Substitutions in a nanobody designed against a Vulcanisaeta methyltransferase

The target is a TRM11 family SAM-dependent methyltransferase from Vulcanisaeta, possibly just one domain of it.

Target sequence: MDSIATDPPYNRLSISDIDLDTFYRKLAEEAYRVLRSRGYIAFSHPTYVDSLDWFLNVGFELVANGLQYVHGSLTRIIYVFRKP

Starting nanobody (both chains are numbered sequentially): QVQLVESGGGSVQAGGSLRLSCAASGTISSIIIAGWFRQAPGKEREGVAALIISLGKTYYADSVKGRFTVSLDNAKNTVYLQMNSLKPEDTALYYCAAGKRVRAGLLEPERYDYWGQGTQVTVSA

This is the structural model for those sequences.
Amino acid sequence: MDSIATDPPYNRLSISDIDLDTFYRKLAEEAYRVLRSRGYIAFSHPTYVDSLDWFLNVGFELVANGLQYVHGSLTRIIYVFRKP
Amino acid sequence: QVQLVESGGGSVQAGGSLRLSCAASGTISSIIIAGWFRQAPGKEREGVAALIISLGKTYYADSVKGRFTVSLDNAKNTVYLQMNSLKPEDTALYYCAAGKRVRAGLLEPERYDYWGQGTQVTVSA
């Protein structure tokens, strides 16, 4: 698979129903398994979610990042990871 | 391409503080991580701290946690290392480094693309 672009759940409204830490850990593992070398995954989540170390630890390289100001008090982190 | 210039080194007694600066110039728009490294005489270069630019996330070697703080001034394209509660074993030549990619092992020198010439820090007992 050459690339994955995704908008995974990051849920202020139902956080009790989803373990976001487990979700992003599994996303990192599965994306690394299915992407070919030099494949990319790009996604965003709110700033209160921490996914970076999961992706680094499975072997991804962070090649771009930024902040997306959606409105007033809502900010999202944007990541682009590459499987080397 | 990218030039890094360290400053702020010097001599200080144990328990003292120093703040190192790393001014960046050139094609810096591609830089996404900054790091501080040090090398004492007769020892290998070791990672001290790292900062993911834009996110502000920081990483520290265990030996400096709670004593050193890395920060960034975007307007000046300058990364700082605040060193508090200095010990004689902190004596080293300190280097600023920058990278275009972030990978696991981000306190390893091999992960960085650009290097400064270093600034000496000497901590006397």

All structures here are modeled, so read every effect on binding as a prediction rather than a measurement.

The first mutant, Y59->L/R103->N, is a far poorer predicted binder than the starting design. Originally, Y59 in CDR2 hydrogen-bonds to target D53 and rests against it, while R103 in CDR3 lies against target E61. Leucine cannot make that hydrogen bond, and asparagine is shorter than arginine and uncharged. The mutant cannot be placed reliably on the target, and either substitution could be responsible.

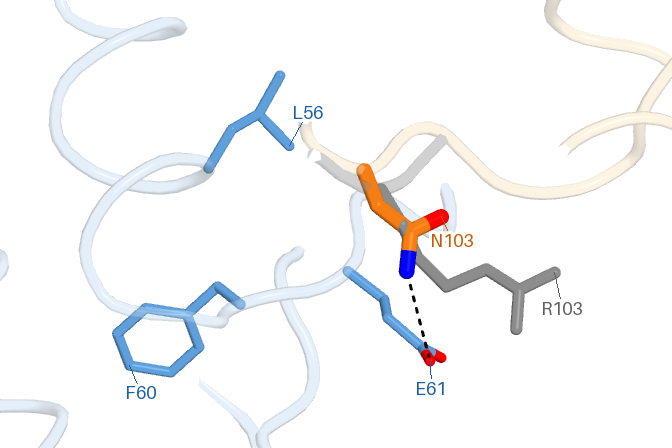
R103->N near target L56, F60 and E61, with the old side chain in gray, the new one in orange and target residues in blue. The close-ups each come from a single predicted structure, whose polar contacts are dashed; the description keeps to bonds found in a majority of the models.

R101->F/A104->M, both in CDR3, underperforms in silico. Phenylalanine keeps the contact that R101 has with target V63 but gives up its salt bridge to target E61, which binder R103 takes over. Methionine settles against target L56 and N57, where alanine only grazes L56. Added contact does not guarantee a better design, though the two effects cannot be separated here. The starting design remains the current lead.

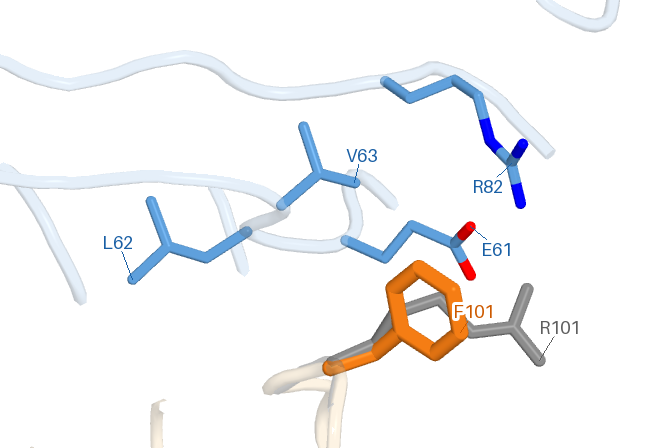
R101->F with target E61, L62, V63 and R82.

L55->F/V102->Y is expected to hurt badly. In the current lead, L55 in CDR2 sits against target I77 and Y79. V102 in CDR3 nestles against target L56 and L62, and its backbone hydrogen-bonds to the backbone of L62. With aromatic rings at both positions, no dependable binding mode emerges. Crowding at one or both hydrophobic sites is a plausible cause.

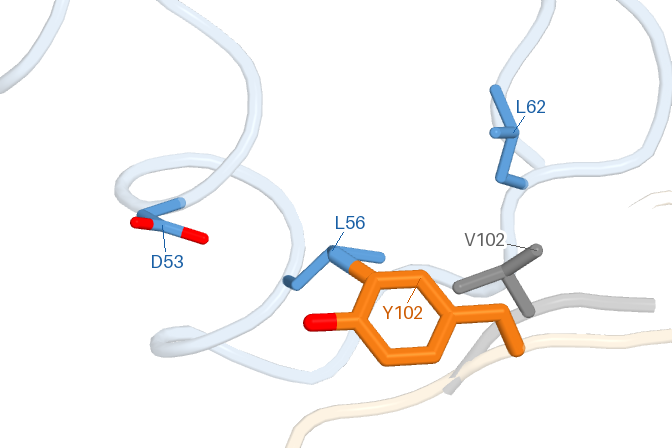
V102->Y with target D53, L56 and L62.

V102->F alone is also expected to be a much weaker binder, again with no trustworthy placement. This shows that a ring at binder position 102 is enough to upset the model. My inference is that valine fits the space by target L56 and L62, whereas a ring pushes the loop away and disrupts the backbone hydrogen bond.

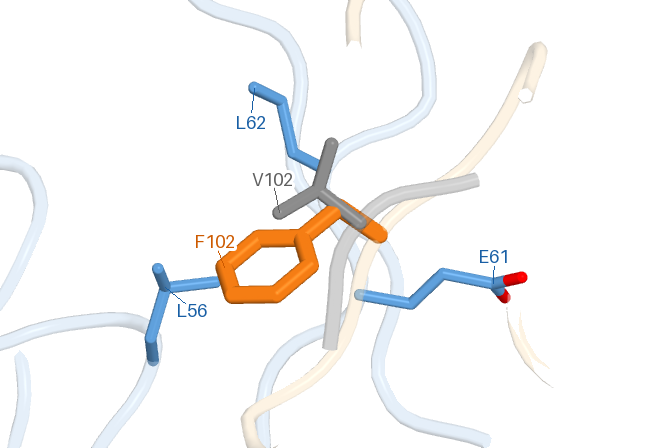
V102->F with target L56, E61 and L62.

I52->V/R101->H performs about the same as the current lead in silico and is not kept. In CDR2, the shorter valine trades firm contact with target L52 for glancing ones with target L52, L62 and N65. Histidine replaces the salt bridge to target E61 with a hydrogen bond and lies against both E61 and target V63. A polar partner for E61 may therefore be sufficient without a full charge.

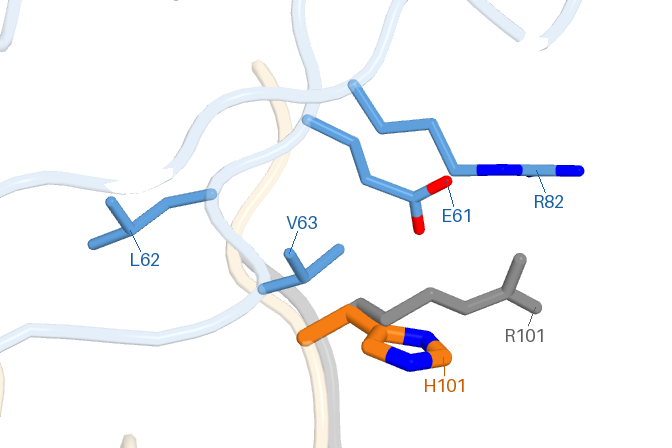
R101->H with target E61, L62, V63 and R82.

A104->G gives a much poorer predicted binder. Alanine and glycine both only brush target L56, so the contacts do not explain the drop. Glycine does allow more backbone freedom, which could loosen the stretch of CDR3 that holds V102 in place.

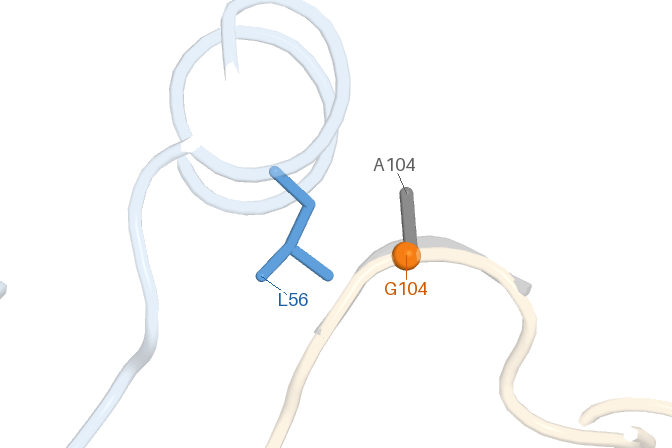
A104->G beside target L56.

I53->V/L55->D, both in CDR2, underperforms by a wide margin and yields no reliable docked structure. Binder I53 has no lasting target contact to lose, whereas L55 covers target I77 and Y79. Burying a carboxylate against those side chains would be costly, so I suspect the aspartate, although this pair does not isolate it.

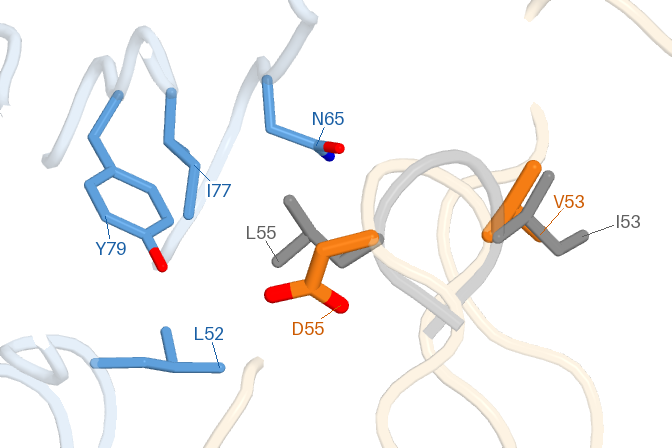
L55->D/I53->V laid onto the earlier design's pose, with target L52, N65, I77 and Y79.

A104->Y is expected to hurt severely. Despite its size, tyrosine makes only the same marginal contact with target L56 as alanine, so again the contacts offer no explanation. With both glycine and tyrosine faring poorly, this position may matter for the shape of the loop.

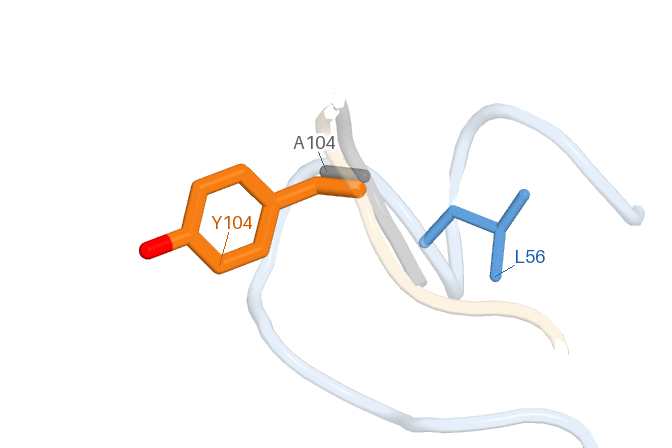
A104->Y beside target L56.

Y59->T/R101->E is a poorer predicted binder. Threonine no longer reaches target D53, and binder K57 loses its salt bridge to that residue too. Glutamate at 101 pairs with target R82, which had been an unfavorable neighbor for arginine, but now faces the like charge of target E61. Even with binder R103 bridging to E61, the combination falls short, perhaps because D53 loses two partners.

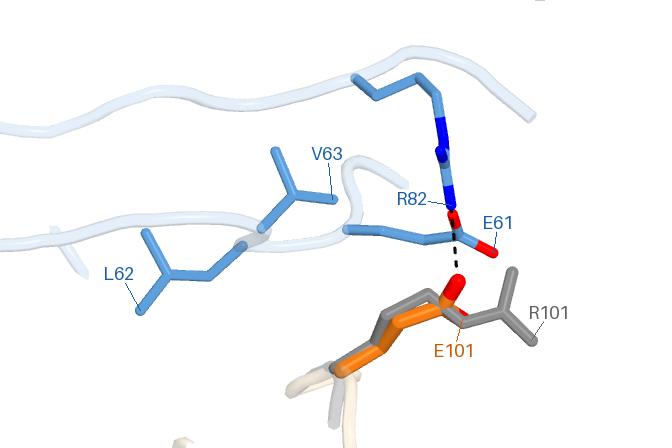
R101->E with target E61, L62, V63 and R82.

S54->T in CDR2 outperforms the starting design in silico and becomes the current lead. Serine only skims target N65 and L67, while threonine fits against the target strand along N65, G66 and L67. The backbone of binder L55 also gains a hydrogen bond to N65. The extra methyl group probably fills a small gap and helps seat the loop.

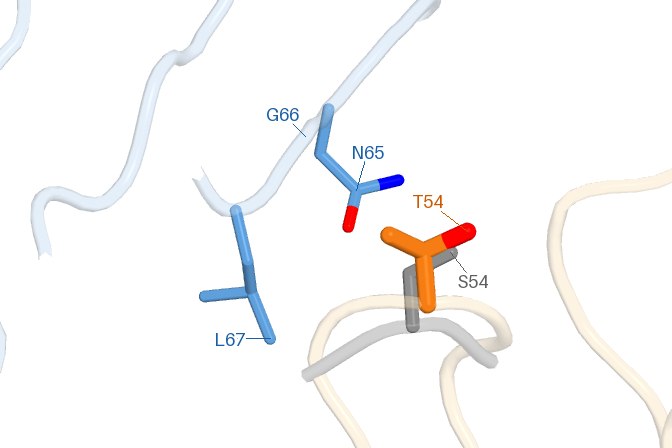
S54->T with target N65, G66 and L67.

I31->L/I32->L in CDR1 is expected to help, and both substitutions join the current lead. Position 31 makes no sustained target contact with either residue. At 32, leucine keeps the contacts with target L62 and V63 and extends to A64, possibly because branching farther from the backbone suits this hydrophobic stretch. Binder I52 regains firm contact with target L52, while the L55 backbone bond to target N65 disappears. Position 32 is the likelier contributor, but an indirect effect from 31 remains possible.

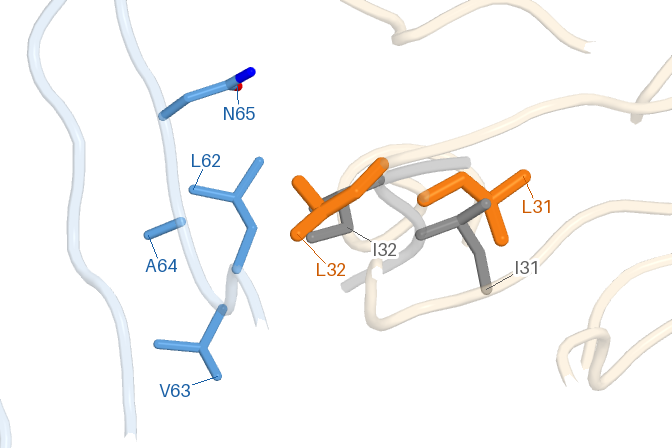
I32->L/I31->L with target L62, V63, A64 and N65.

T54->R/G99->A is expected to be a stronger binder still and takes over as the current lead. Arginine gives up threonine's contact with target G66 but stays against N65 and L67, and adds hydrogen bonds to both the side chain and the backbone of N65. Its long aliphatic stem and hydrogen-bonding tip seem well matched to an asparagine near a leucine. Position 99 in CDR3 stays clear of the target, though alanine might stiffen the loop, so the gain belongs to the pair.

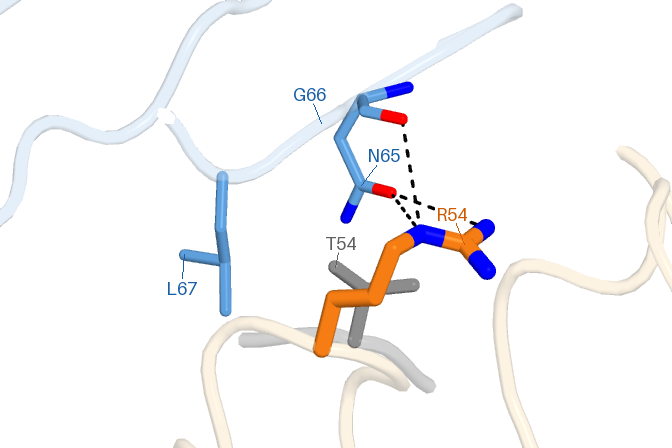
T54->R with target N65, G66 and L67.

R54->Q/L106->P underperforms the current lead in silico. Glutamine still lies against target N65, but both of arginine's hydrogen bonds and its contact with target L67 are gone. So is a hydrogen bond that the backbone of binder I53 makes to N65 in the lead. In CDR3, proline drops the faint contact L106 has with target L56 and may also bend the loop. The thinner network around N65 is the most visible cost.

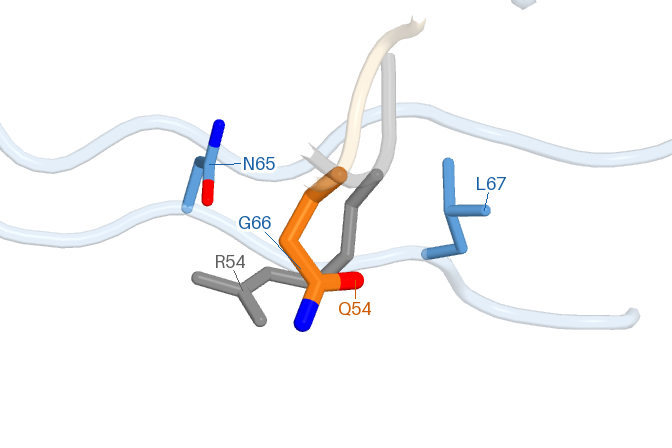
R54->Q with target N65, G66 and L67.

I53->A/K100->H is expected to make no real difference and is not carried forward. Binder position 53 bonds to target N65 through its backbone, which alanine does just as isoleucine does. At 100 in CDR3, lysine and histidine alike only graze target L62 and V63. Neither side chain appears to carry much of the interface.

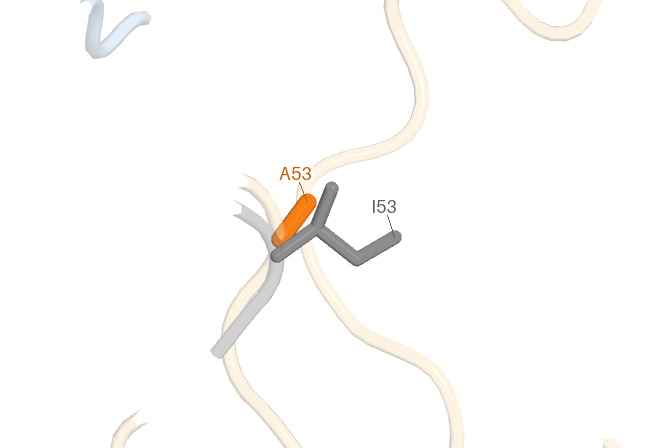
I53->A, with no target residue close enough to be drawn.

L55->K is expected to be a far weaker binder. Leucine rests on target I77 in the current lead, but lysine leaves that site and makes only fleeting contact with target D17 and D50. The nanobody shifts on the target, losing both the salt bridge from R101 to target E61 and the contact that A104 makes with target L56 in the lead. Position 55 appears to be a hydrophobic anchor that a charged residue cannot replace, which also fits the aspartate mutant.

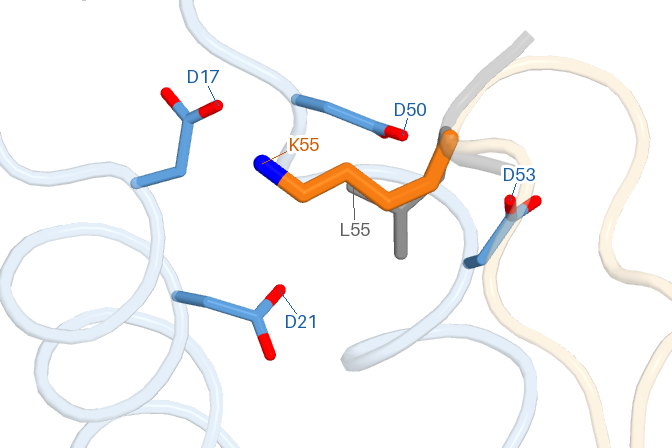
L55->K with the old binder laid onto the new pose, showing target D17, D21, D50 and D53.

R103->A/A104->V comes out roughly level in silico, so the current lead stands. Alanine at 103 abandons target E61 and just brushes target L56 and F60. Valine at 104 sits loosely by target L56 and N57, where alanine is snug against L56. Unless the two effects cancel, R103 is dispensable and 104 accepts another small hydrophobic residue. That also casts more suspicion on Y59->L in the first mutant, although asparagine at 103 could behave differently.

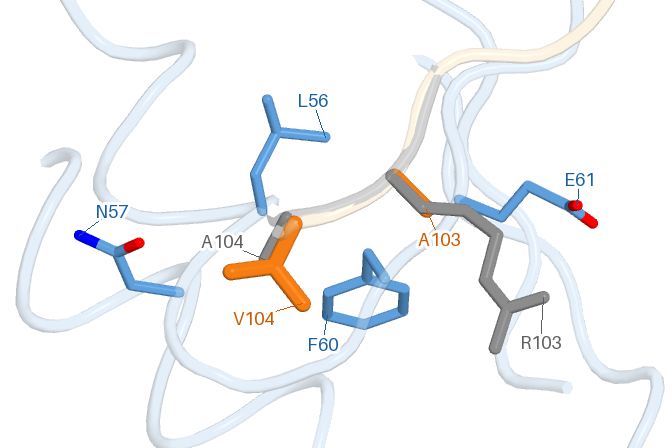
R103->A/A104->V with target L56, N57, F60 and E61.

Y59->R is expected to hurt. Arginine replaces tyrosine's hydrogen bond and ring contact at target D53 with a salt bridge, but binder K57 loses its own bridge to D53. New contacts from binder L55 to target N65, L67 and Y79 do not make up the difference. The two positive side chains may compete for one carboxylate, whereas tyrosine can share it with the lysine.

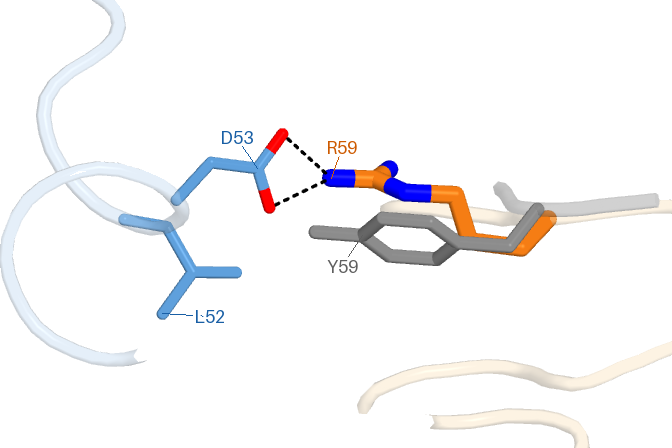
Y59->R with target L52 and D53.

The best design overall carries I31->L/I32->L/S54->R/G99->A. It is a far better predicted binder than the starting nanobody, and its interface is modeled with confidence.

Final sequence: QVQLVESGGGSVQAGGSLRLSCAASGTISSLLIAGWFRQAPGKEREGVAALIIRLGKTYYADSVKGRFTVSLDNAKNTVYLQMNSLKPEDTALYYCAAAKRVRAGLLEPERYDYWGQGTQVTVSA

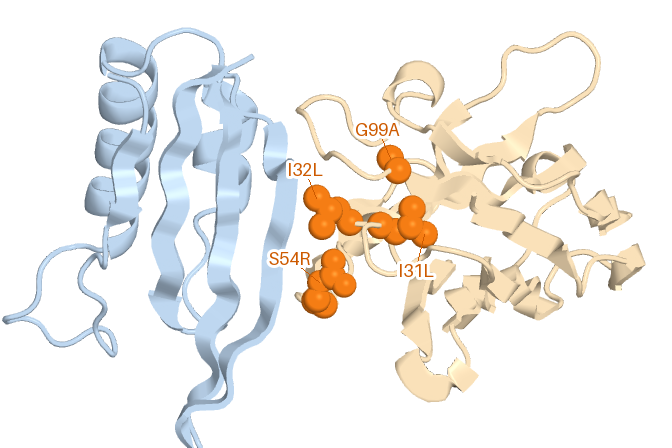
The final complex, with the target in pale blue, the binder in pale orange and the side chains that differ from the start as orange spheres.

Against this target, the predictions favor well-fitted aliphatic side chains on the hydrophobic sites. That means valine at binder 102 against target L56 and L62, with its backbone bonded to L62, and leucine at 55 on target I77. It also means leucine at 32 along target L62, V63 and A64, and a small residue such as alanine at 104 beside target L56.

Around those sites, the models prefer specific polar partners. Binder R54 hydrogen-bonds to target N65 while lying against L67, supported by the backbone of binder 53. Binder K57 bridges target D50 and D53, and Y59 adds a neutral hydrogen bond to D53. Position 101 does best with a side chain that can bond to target E61 and cover V63, either arginine or apparently histidine. The side chains at binder 53, 100 and 103 look more forgiving, based on paired substitutions.

The predictions argue against aromatic rings at 102, a charge at 55, glycine or tyrosine at 104, and replacing Y59, even with a residue that offers a salt bridge. A new contact is worth judging by what happens to the existing ones around it.